# Shaping a nanobody against an anti-sigma factor antagonist

The surface this nanobody covers is mostly helical, with oily side chains lying among serines and basic residues. It belongs to an anti-sigma factor antagonist from Pseudomonadota. All structures and binding effects here come from computation rather than measurement.

Target sequence: MSIIATTKNGVFIAMPDGRLDTNTSPEAEQLIMAAIENGENKIVIDFSKTDYISSSGLRVILKTAKVLKPKNGKAALCNTNKQIHEVLEISGFLGVLKSFDSLDEAMTFVNS

Starting nanobody: QVQLVESGGGLVQAGGSLRLSCAASGRTLDNYAMGWFRQAPGKEREIVGAISRSGGRTYYADSVRGRVTISRDYAQNTVYLQMNSLKPEDTAVYYCAALRTEYDVVPLFEDSYSYWGQGTQVTVSS

The two are predicted to dock like this:
């Protein structure tokens, strides 16, 4: 299993394990899109177990933001390691979804 | 579908400058992030730099930082790569690439880009 998904306090939390790349991003996308289709509008992507992100992983972030926008949903990222954070910062993705140092901060943001 | 054509390549002495152009047709580039990539003989294609759809964000690879500038001309539907202080290791085929996006991001990975030009050769002699 390359992604763990759970719901806590009204927030759908997706936690990729290892890599969010060409091989694992389709599963992550499918899980997140299915949750949104079933009515979840508060999404956190938790990177605490994720050590690598590729262009495919960035596309999951973009799609999550795009699909939630017309639904007035909120999404956030959290627990990125240094390499992932730098990719997100340089590429401008921190302007697409906010990133927090902890899951609790991200959950507070999407519930606000 | 956008079509991209690079031009401006050629032979230049080390220390010299070149400006490459990437002219687009079929669609305006207003909704596209743009990248410049290069491929030297026997090497993988690598990013040189990228510019967001608004022009407000740019990225440059460490190997060229301080020596190149990417700019956009929306009226001419063209993206430029200005290269200064050229070195023999800059010898490569240079490609422009485009990604249609609603977000003002700069994609850093080759496989993020959907449309590619045919390339223009840059040769830097010592």
């Amino acid at each position: 299993m390359s992604i763990i998904a759970t719901t806590k306090n009204g927030v759908f939390i997706a936690m990729p394990d290892g890599r969010l790349d060409t091989n694992t991003s389709p599963e992550a996308e499918q899980l997140i899109m299915a949750a949104i289709e079933n009515g979840e509008n508060k999404i956190v992507i938790d990177f605490s177990k994720t050590d690598y992100i590729s262009s495919s992983g960035l596309r999951v972030i973009l799609k999550t933001a795009k699909v939630l926008k017309p639904k007035n949903g909120k999404a956030a990222l959290c627990n990125t390691n240094k390499q992932i954070h730098e990719v997100l910062e340089i590429s401008g993705f921190l302007g697409v979804l906010k990133s927090f140092d902890s899951l609790d901060e991200a959950m507070t943001f999407v519930n606000s | 579908q956008v079509q991209l054509v690079e031009s401006g390549g050629g032979l230049v002495q080390a220390g010299g400058s070149l400006r490459l152009s990437c002219a687009a047709s079929g669609r305006t580039l207003d909704n596209y992030a743009m990248g410049w990539f290069r491929q030297a003989p026997g090497k993988e294609r690598e990013i040189v730099g990228a510019i967001s759809r608004s022009g407000g964000r740019t990225y440059y690879a460490d190997s060229v930082r301080g020596r190149v500038t990417i700019s956009r001309d929306y009226a001419q539907n063209t993206v430029y790569l200005q290269m200064n202080s050229l070195k023999p290791e800059d010898t490569a085929v240079y490609y422009c690439a485009a990604l249609r996006t609603e977000y003002d991001v700069v994609p850093l990975f080759e496989d993020s880009y959907s449309y590619w030009g045919q390339g223009t050769q840059v040769t830097v002699s010592s």

Residues are numbered sequentially along each chain, not by an antibody scheme. Every swap is in the binder, and each design is built from and compared with the current lead, initially the starting nanobody.

## The CDR2 and CDR3 footprint

Were the binder to carry Tyr59→Leu, how would it fare?

Prediction: Likely far worse than the current lead. In CDR2, Tyr59 rests against target Ile90, and with leucine no reliable binding pose emerges. Leucine is also hydrophobic, so the ring's reach or flat shape may be what matters.

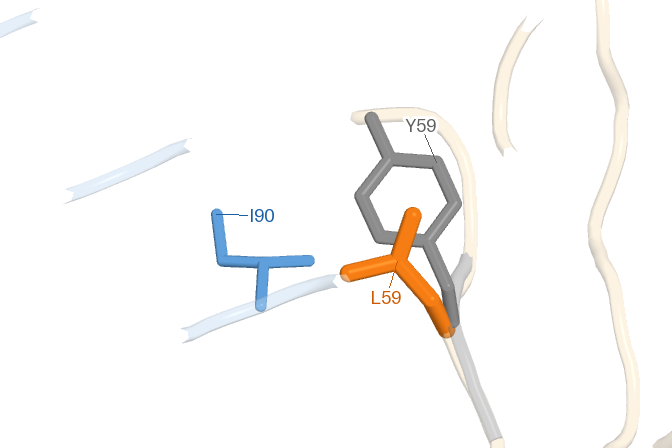
Tyr59→Leu overlaid on the lead's pose beside target Ile90, with the old side chain gray, the new orange and target residues blue, as in all close-ups. Each close-up shows one of several predicted models, with close polar atoms joined by dashes; the discussion ignores those that don't recur across predictions.

Would Asp111→Ser be a step backward?

Prediction: Yes, a large one. CDR3's Asp111 hydrogen-bonds to target Ser55, whereas the variant cannot be placed with confidence. Serine is shorter and uncharged, and may be a poor stand-in for that carboxylate.

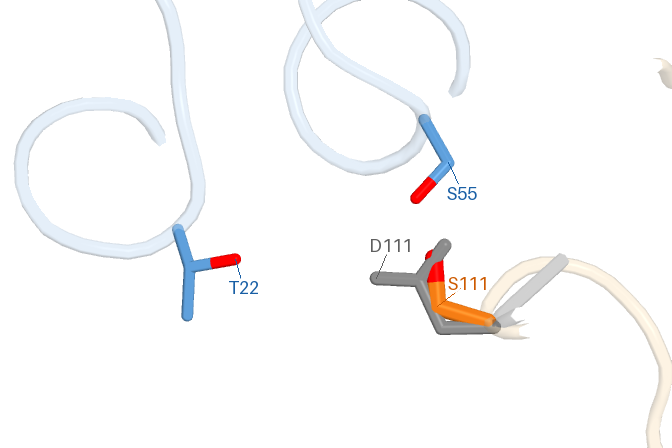
Asp111→Ser overlaid near target Thr22 and Ser55.

How does a design with Tyr103→Asp, Val106→Leu and Pro107→Arg bind?

Prediction: Far more weakly than the current lead, with no dependable pose. In CDR3, Tyr103 lies against target Leu62, Lys66 and Val96 and hydrogen-bonds to the Lys66 backbone. Val106 touches target Ser91 and pairs with it backbone to backbone, while Pro107 has no lasting contact. Putting a charge on an oily patch is one plausible cost, and losing proline's stiffness another.

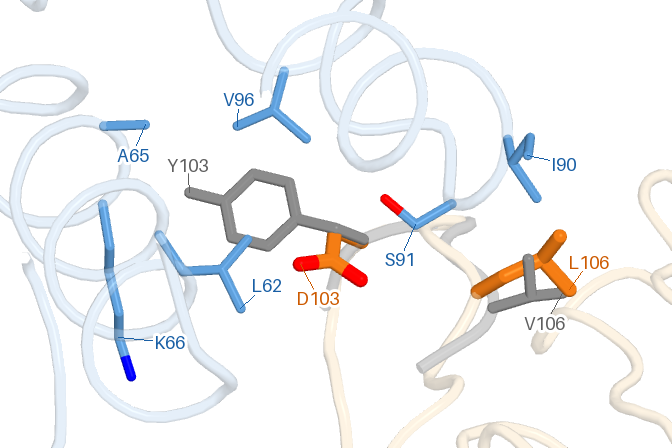
Tyr103→Asp and Val106→Leu overlaid near target Leu62, Lys66, Ser91 and Val96.

How would the binder fare with Ser112→Thr?

Prediction: Likely much worse. Ser112 in CDR3 only grazes target Ser55 and Arg59, yet one added methyl group leaves the pose uncertain. Such light contacts do not explain so large a drop.

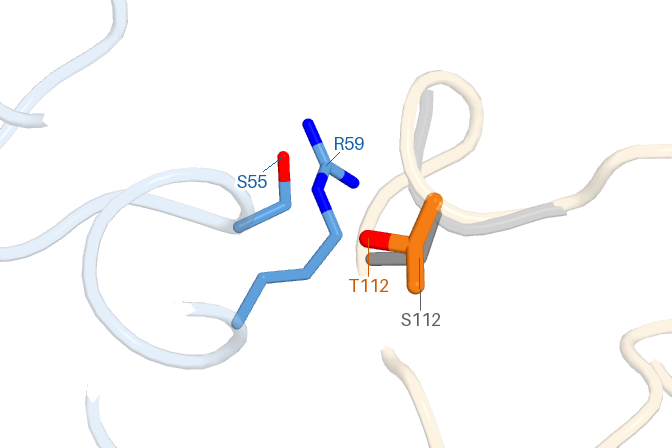
Ser112→Thr overlaid near target Ser55 and Arg59.

Would Arg57→Ser, Glu102→Tyr and Ser112→Gly set the binder back?

Prediction: Yes, binding worsens sharply, and no convincing complex forms. Arg57 in CDR2 leans on target Gly92, and Glu102 in CDR3 on target Lys66. The swaps shorten the first, remove an acid beside a lysine and may loosen the loop at 112, but their effects cannot be separated.

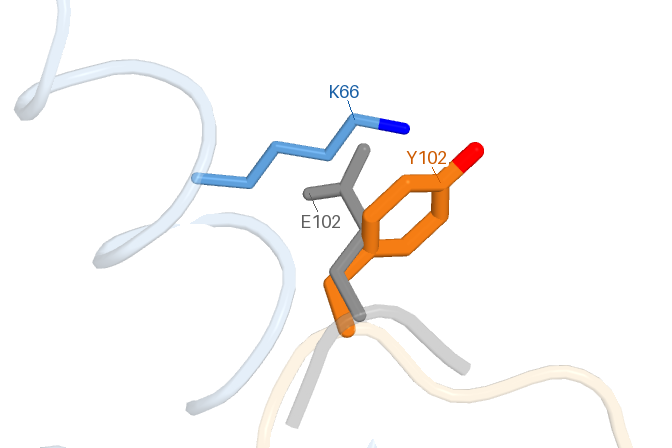
Glu102→Tyr overlaid beside target Lys66.

How does the variant with Arg57→His, Glu102→Ile and Phe109→Leu bind?

Prediction: Much more weakly, without a trustworthy pose. Besides altering the side chains that meet target Gly92 and Lys66, it removes a CDR3 ring nestled among target Ser54, Ser55, Leu58 and Val87. Leucine may fill that space less well.

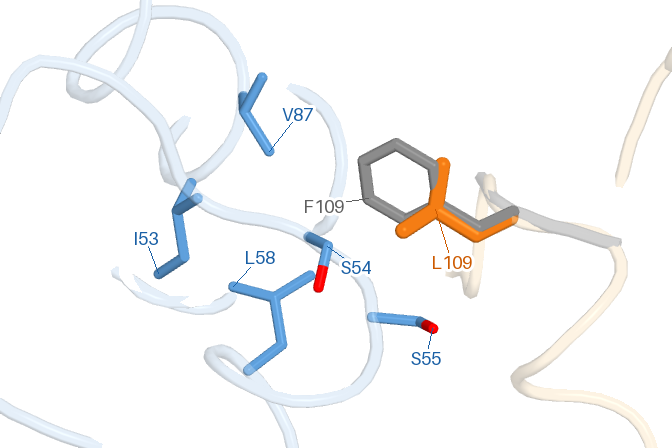
Phe109→Leu overlaid among target Ser54, Ser55, Leu58 and Val87.

Were the binder to carry Glu102→Pro, Tyr103→Gln and Phe109→Asp, how would it fare?

Prediction: Likely far worse, with its placement unresolved. The rings covering target Leu62 and Leu58 both give way to polar groups, which generally suit such surfaces poorly. Proline may also distort the loop beside target Lys66.

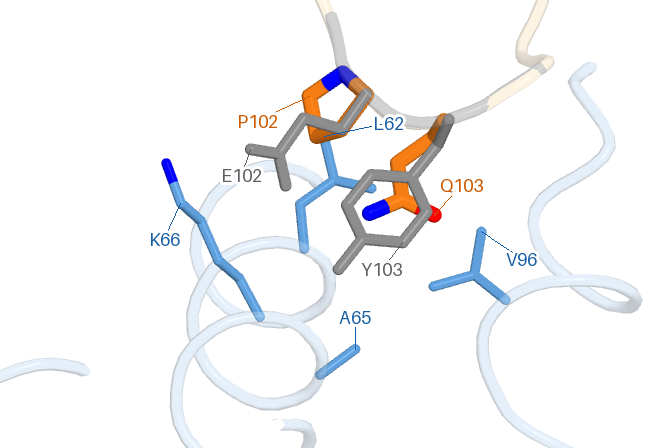
Tyr103→Gln and Glu102→Pro overlaid near target Leu62, Ala65, Lys66 and Val96.

## CDR3 and the target's basic residues

Would Arg100→Glu be a step backward?

Prediction: No, more like standing still. Neither side chain at this CDR3 position keeps contact with the target, which probably explains why reversing the charge matters so little. The current lead stays.

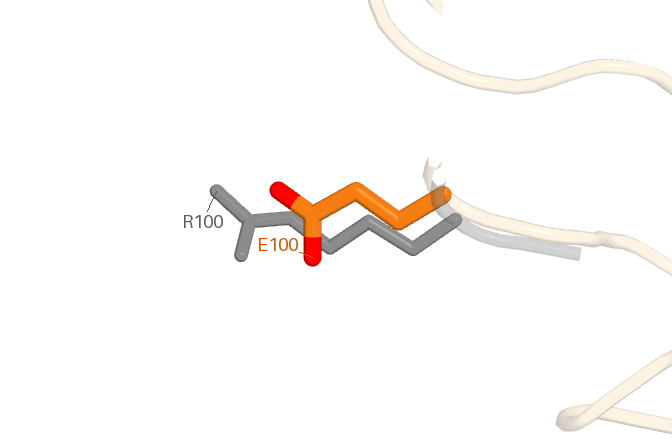
Arg100→Glu, with no target residue near enough to draw.

How does a design with Met34→Val, Tyr103→Phe and Ser114→Asp bind?

Prediction: More tightly, and it becomes the current lead with all three swaps. Phe103 gives up tyrosine's hydrogen bond but keeps target Leu62, Lys66 and Val96 and adds Ala65. In CDR3, Asp114 forms a salt bridge with target Arg59, where serine had no regular partner. The backbone of binder Ser112 also bonds to that arginine, while binder Leu108 leaves target Ser91.

Position 34 in CDR1 stays off the interface. Oily packing and charge pairing may both help, though this design alone cannot divide the credit.

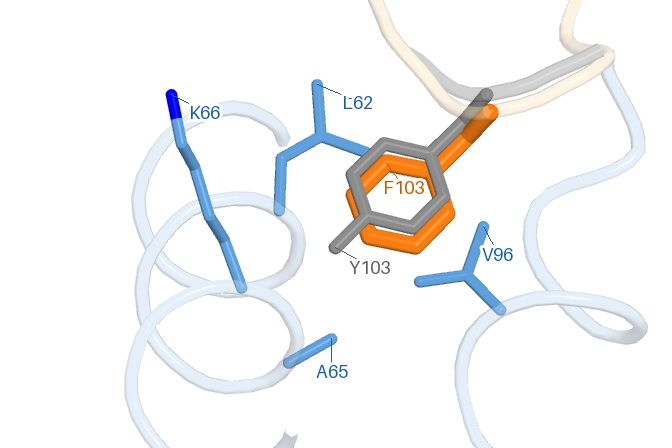
Tyr103→Phe among target Leu62, Ala65, Lys66 and Val96.

How would the binder fare with Arg57→Leu, Asp111→Arg and Asp114→Tyr?

Prediction: Likely far worse, with no credible pose. The swaps replace the arginine on target Gly92 and the acids bonded to target Ser55 and Arg59. Removing two negative charges and adding a positive one near that target arginine could well be unfavorable.

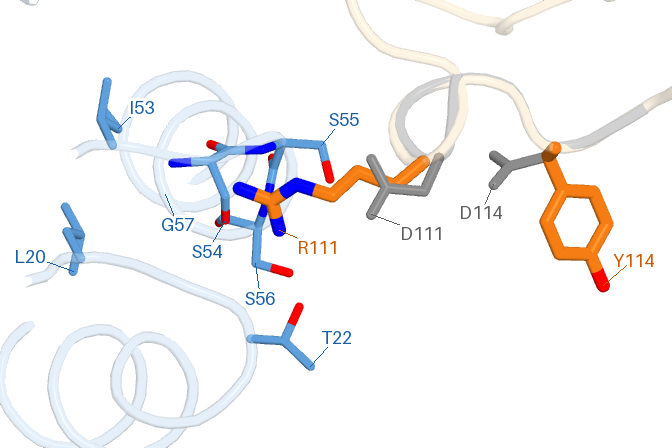
Asp111→Arg and Asp114→Tyr overlaid near target Thr22, Ser54, Ser55 and Ser56.

Would Asp104→Glu set the binder back?

Prediction: No, it is a step forward, and Glu104 joins the current lead. Aspartate at this CDR3 position has no lasting contact, and the longer glutamate merely brushes target Ser91 and Gly92. Meanwhile, binder Glu102 trades its packing against target Lys66 for a salt bridge with Lys69. The benefit may therefore be indirect, through a shift in the loop.

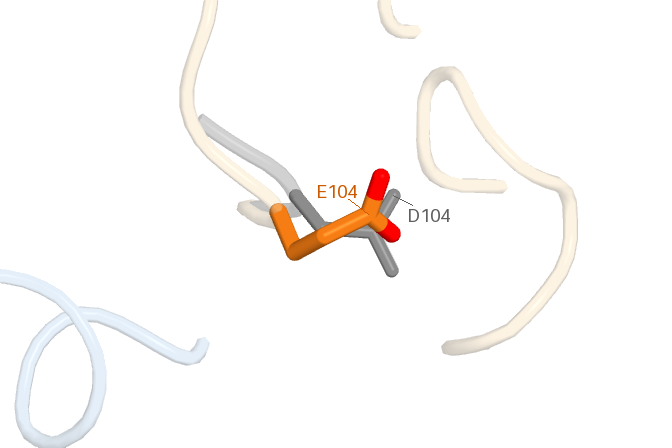
Asp104→Glu, with no target residue near enough to draw.

## The aromatic contacts and their neighbors

How does the Phe103→Tyr variant bind?

Prediction: More weakly than the current lead. The ring keeps target Leu62 and Val96 but loses Ala65 and Lys66, and binder Glu102 loses its salt bridge to target Lys69. Tyrosine's earlier hydrogen bond does not return. This lone swap suggests that the patch prefers a ring without a hydroxyl.

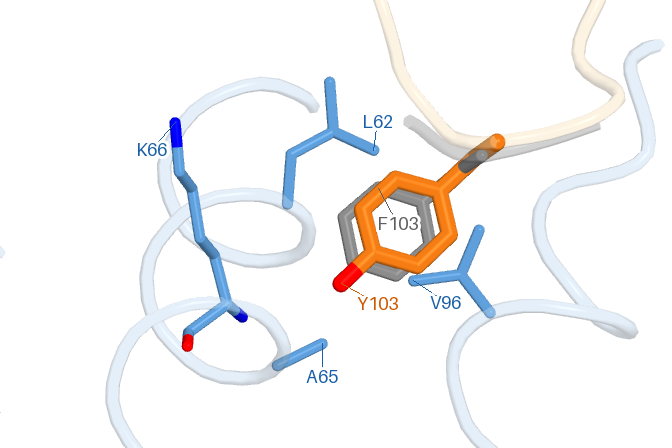
Phe103→Tyr among target Leu62, Ala65, Lys66 and Val96.

Were the binder to carry Phe109→Tyr, Ser112→Asn and Asp114→Phe, how would it fare?

Prediction: Likely worse. Tyr109 keeps all of phenylalanine's partners, and Asn112 touches target Ser55 and bonds to its backbone. Binder Pro107 and Leu108 also pick up target Phe93 and Ser91, respectively. However, positions 112 and 114 both lose their bonds to target Arg59, which may outweigh these gains.

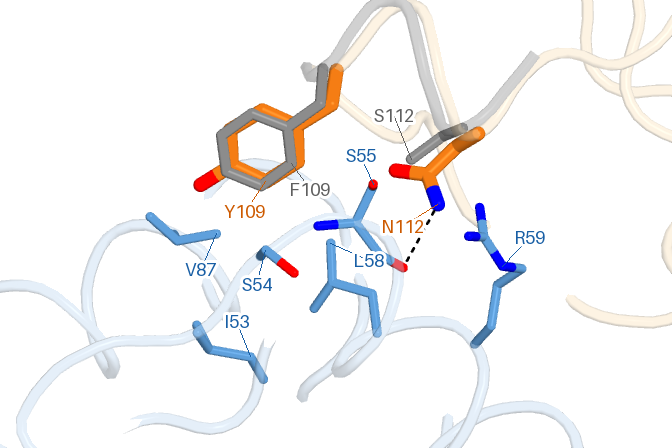
Phe109→Tyr and Ser112→Asn near target Ser55, Leu58, Arg59 and Val87.

Would Phe103→Ser, Val106→Ile and Asp114→Glu be a step backward?

Prediction: Yes, a long one, leaving no settled pose. Serine cannot cover the patch around target Leu62 as a ring does, making it a natural suspect. The other swaps keep their chemistry but add bulk beside target Ser91 and length beside target Arg59, so they may contribute.

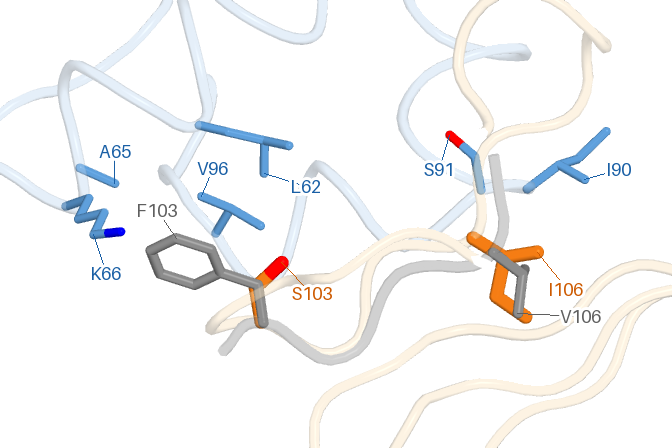
Phe103→Ser and Val106→Ile overlaid near target Leu62, Lys66, Ser91 and Val96.

How does a design with Arg57→Ser, Leu99→Val and Leu108→Asp bind?

Prediction: Far more weakly, and its position on the target is unclear. In the current lead, Arg57 meets target Gly92, CDR3's Leu99 skims target Arg59, and Leu108 sits against target Ile90. Aspartate beside that isoleucine is a likely mismatch, though it is not tested alone.

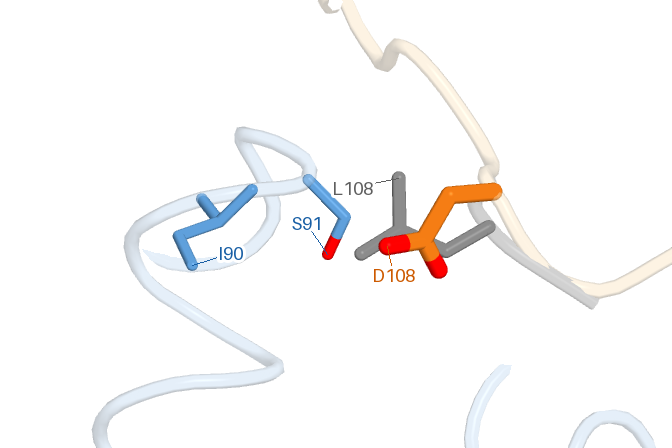
Leu108→Asp overlaid near target Ile90 and Ser91.

How would the binder fare with Val105→Gly, Phe109→Leu and Ser112→Ala?

Prediction: Likely much worse, with no reliable docking. Glycine removes the CDR3 side chain that covers target Phe93, and leucine shrinks the one against target Leu58 and Val87. Alanine could in principle keep the backbone bond to target Arg59, so lost packing is a plausible cause.

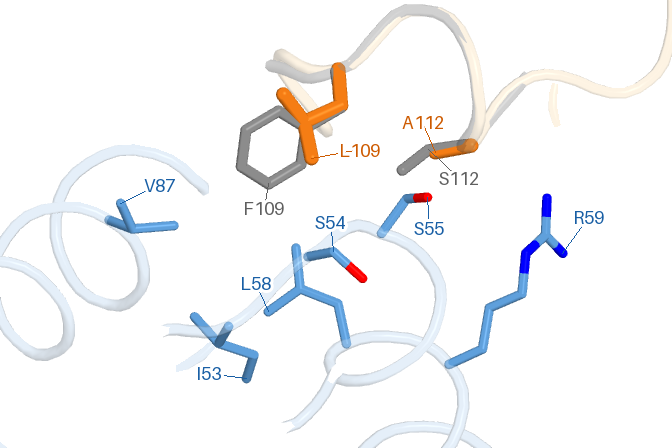
Phe109→Leu and Ser112→Ala overlaid near target Ser55, Leu58, Arg59 and Val87.

Would Tyr59→Lys, Phe109→Trp and Asp114→Val set the binder back?

Prediction: Yes, binding worsens greatly, and the pose becomes doubtful. Lysine replaces the ring on target Ile90, valine cannot form the salt bridge to target Arg59, and tryptophan may crowd the space beside target Leu58. Any of these could be responsible.

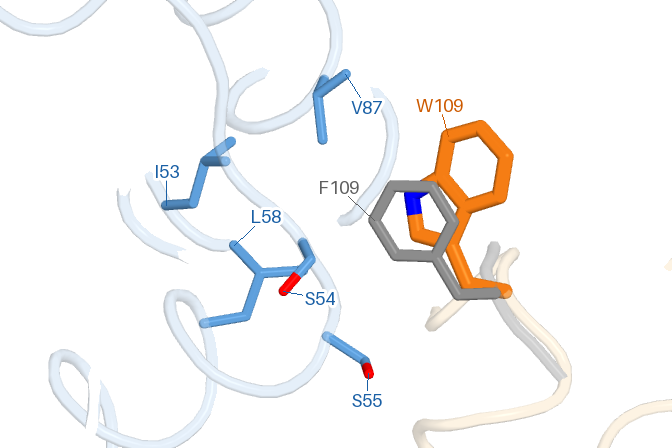
Phe109→Trp overlaid among target Ser54, Ser55, Leu58 and Val87.

How does the variant with Leu99→Pro, Val106→Ile and Asp111→Glu bind?

Prediction: Far more weakly, with no well-supported pose. In the current lead, Leu99 grazes target Arg59, the Asp111 backbone bonds to that arginine, and the Val106 backbone bonds to target Ser91. Proline or the larger side chains might disturb the loop shape that aligns these bonds.

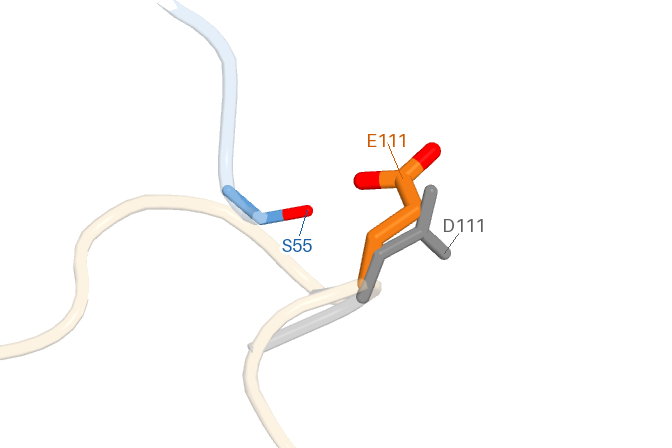
Asp111→Glu overlaid beside target Ser55.

## What this target wants from a binder

The best design carries Met34→Val, Tyr103→Phe, Asp104→Glu and Ser114→Asp. It is predicted to bind far better than the starting nanobody, although its modelled interface is only moderately certain.

Final nanobody: QVQLVESGGGLVQAGGSLRLSCAASGRTLDNYAVGWFRQAPGKEREIVGAISRSGGRTYYADSVRGRVTISRDYAQNTVYLQMNSLKPEDTAVYYCAALRTEFEVVPLFEDSYDYWGQGTQVTVSS

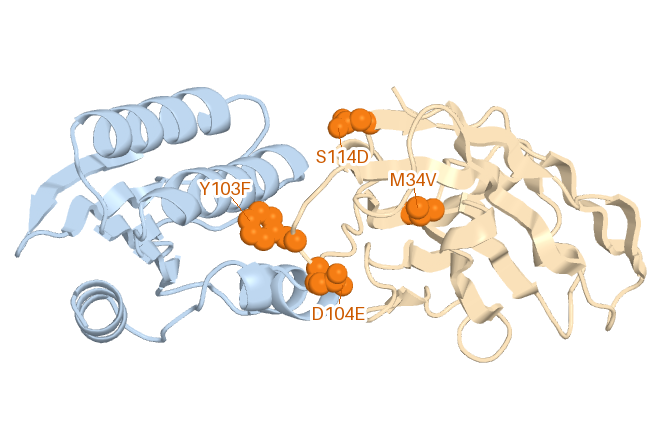
The whole final complex, with the target pale blue, the binder pale orange and side chains that differ from the start as orange spheres.

The predictions favor a hydrophobic center supplied mainly by CDR3. Phe103 covers target Leu62, Ala65, Lys66 and Val96, while Phe109 sits by target Leu58 and Val87. The binder's Val105, Val106 and Leu108 meet target Phe93, Ser91 and Ile90, respectively. From CDR2, Tyr59 adds a ring against target Ile90, and Arg57 rests on target Gly92.

Around that center, they favor acids facing basic residues: binder Glu102 with target Lys69, and binder Asp114 with target Arg59. They also favor Glu104 and keeping Asp111 and Ser112, whose backbones bond to that arginine.

Single swaps argue against leucine at binder position 59, tyrosine at 103, serine at 111 and threonine at 112. Combined swaps suggest, less firmly, avoiding small or charged replacements in the hydrophobic center and keeping the acid that pairs with target Arg59.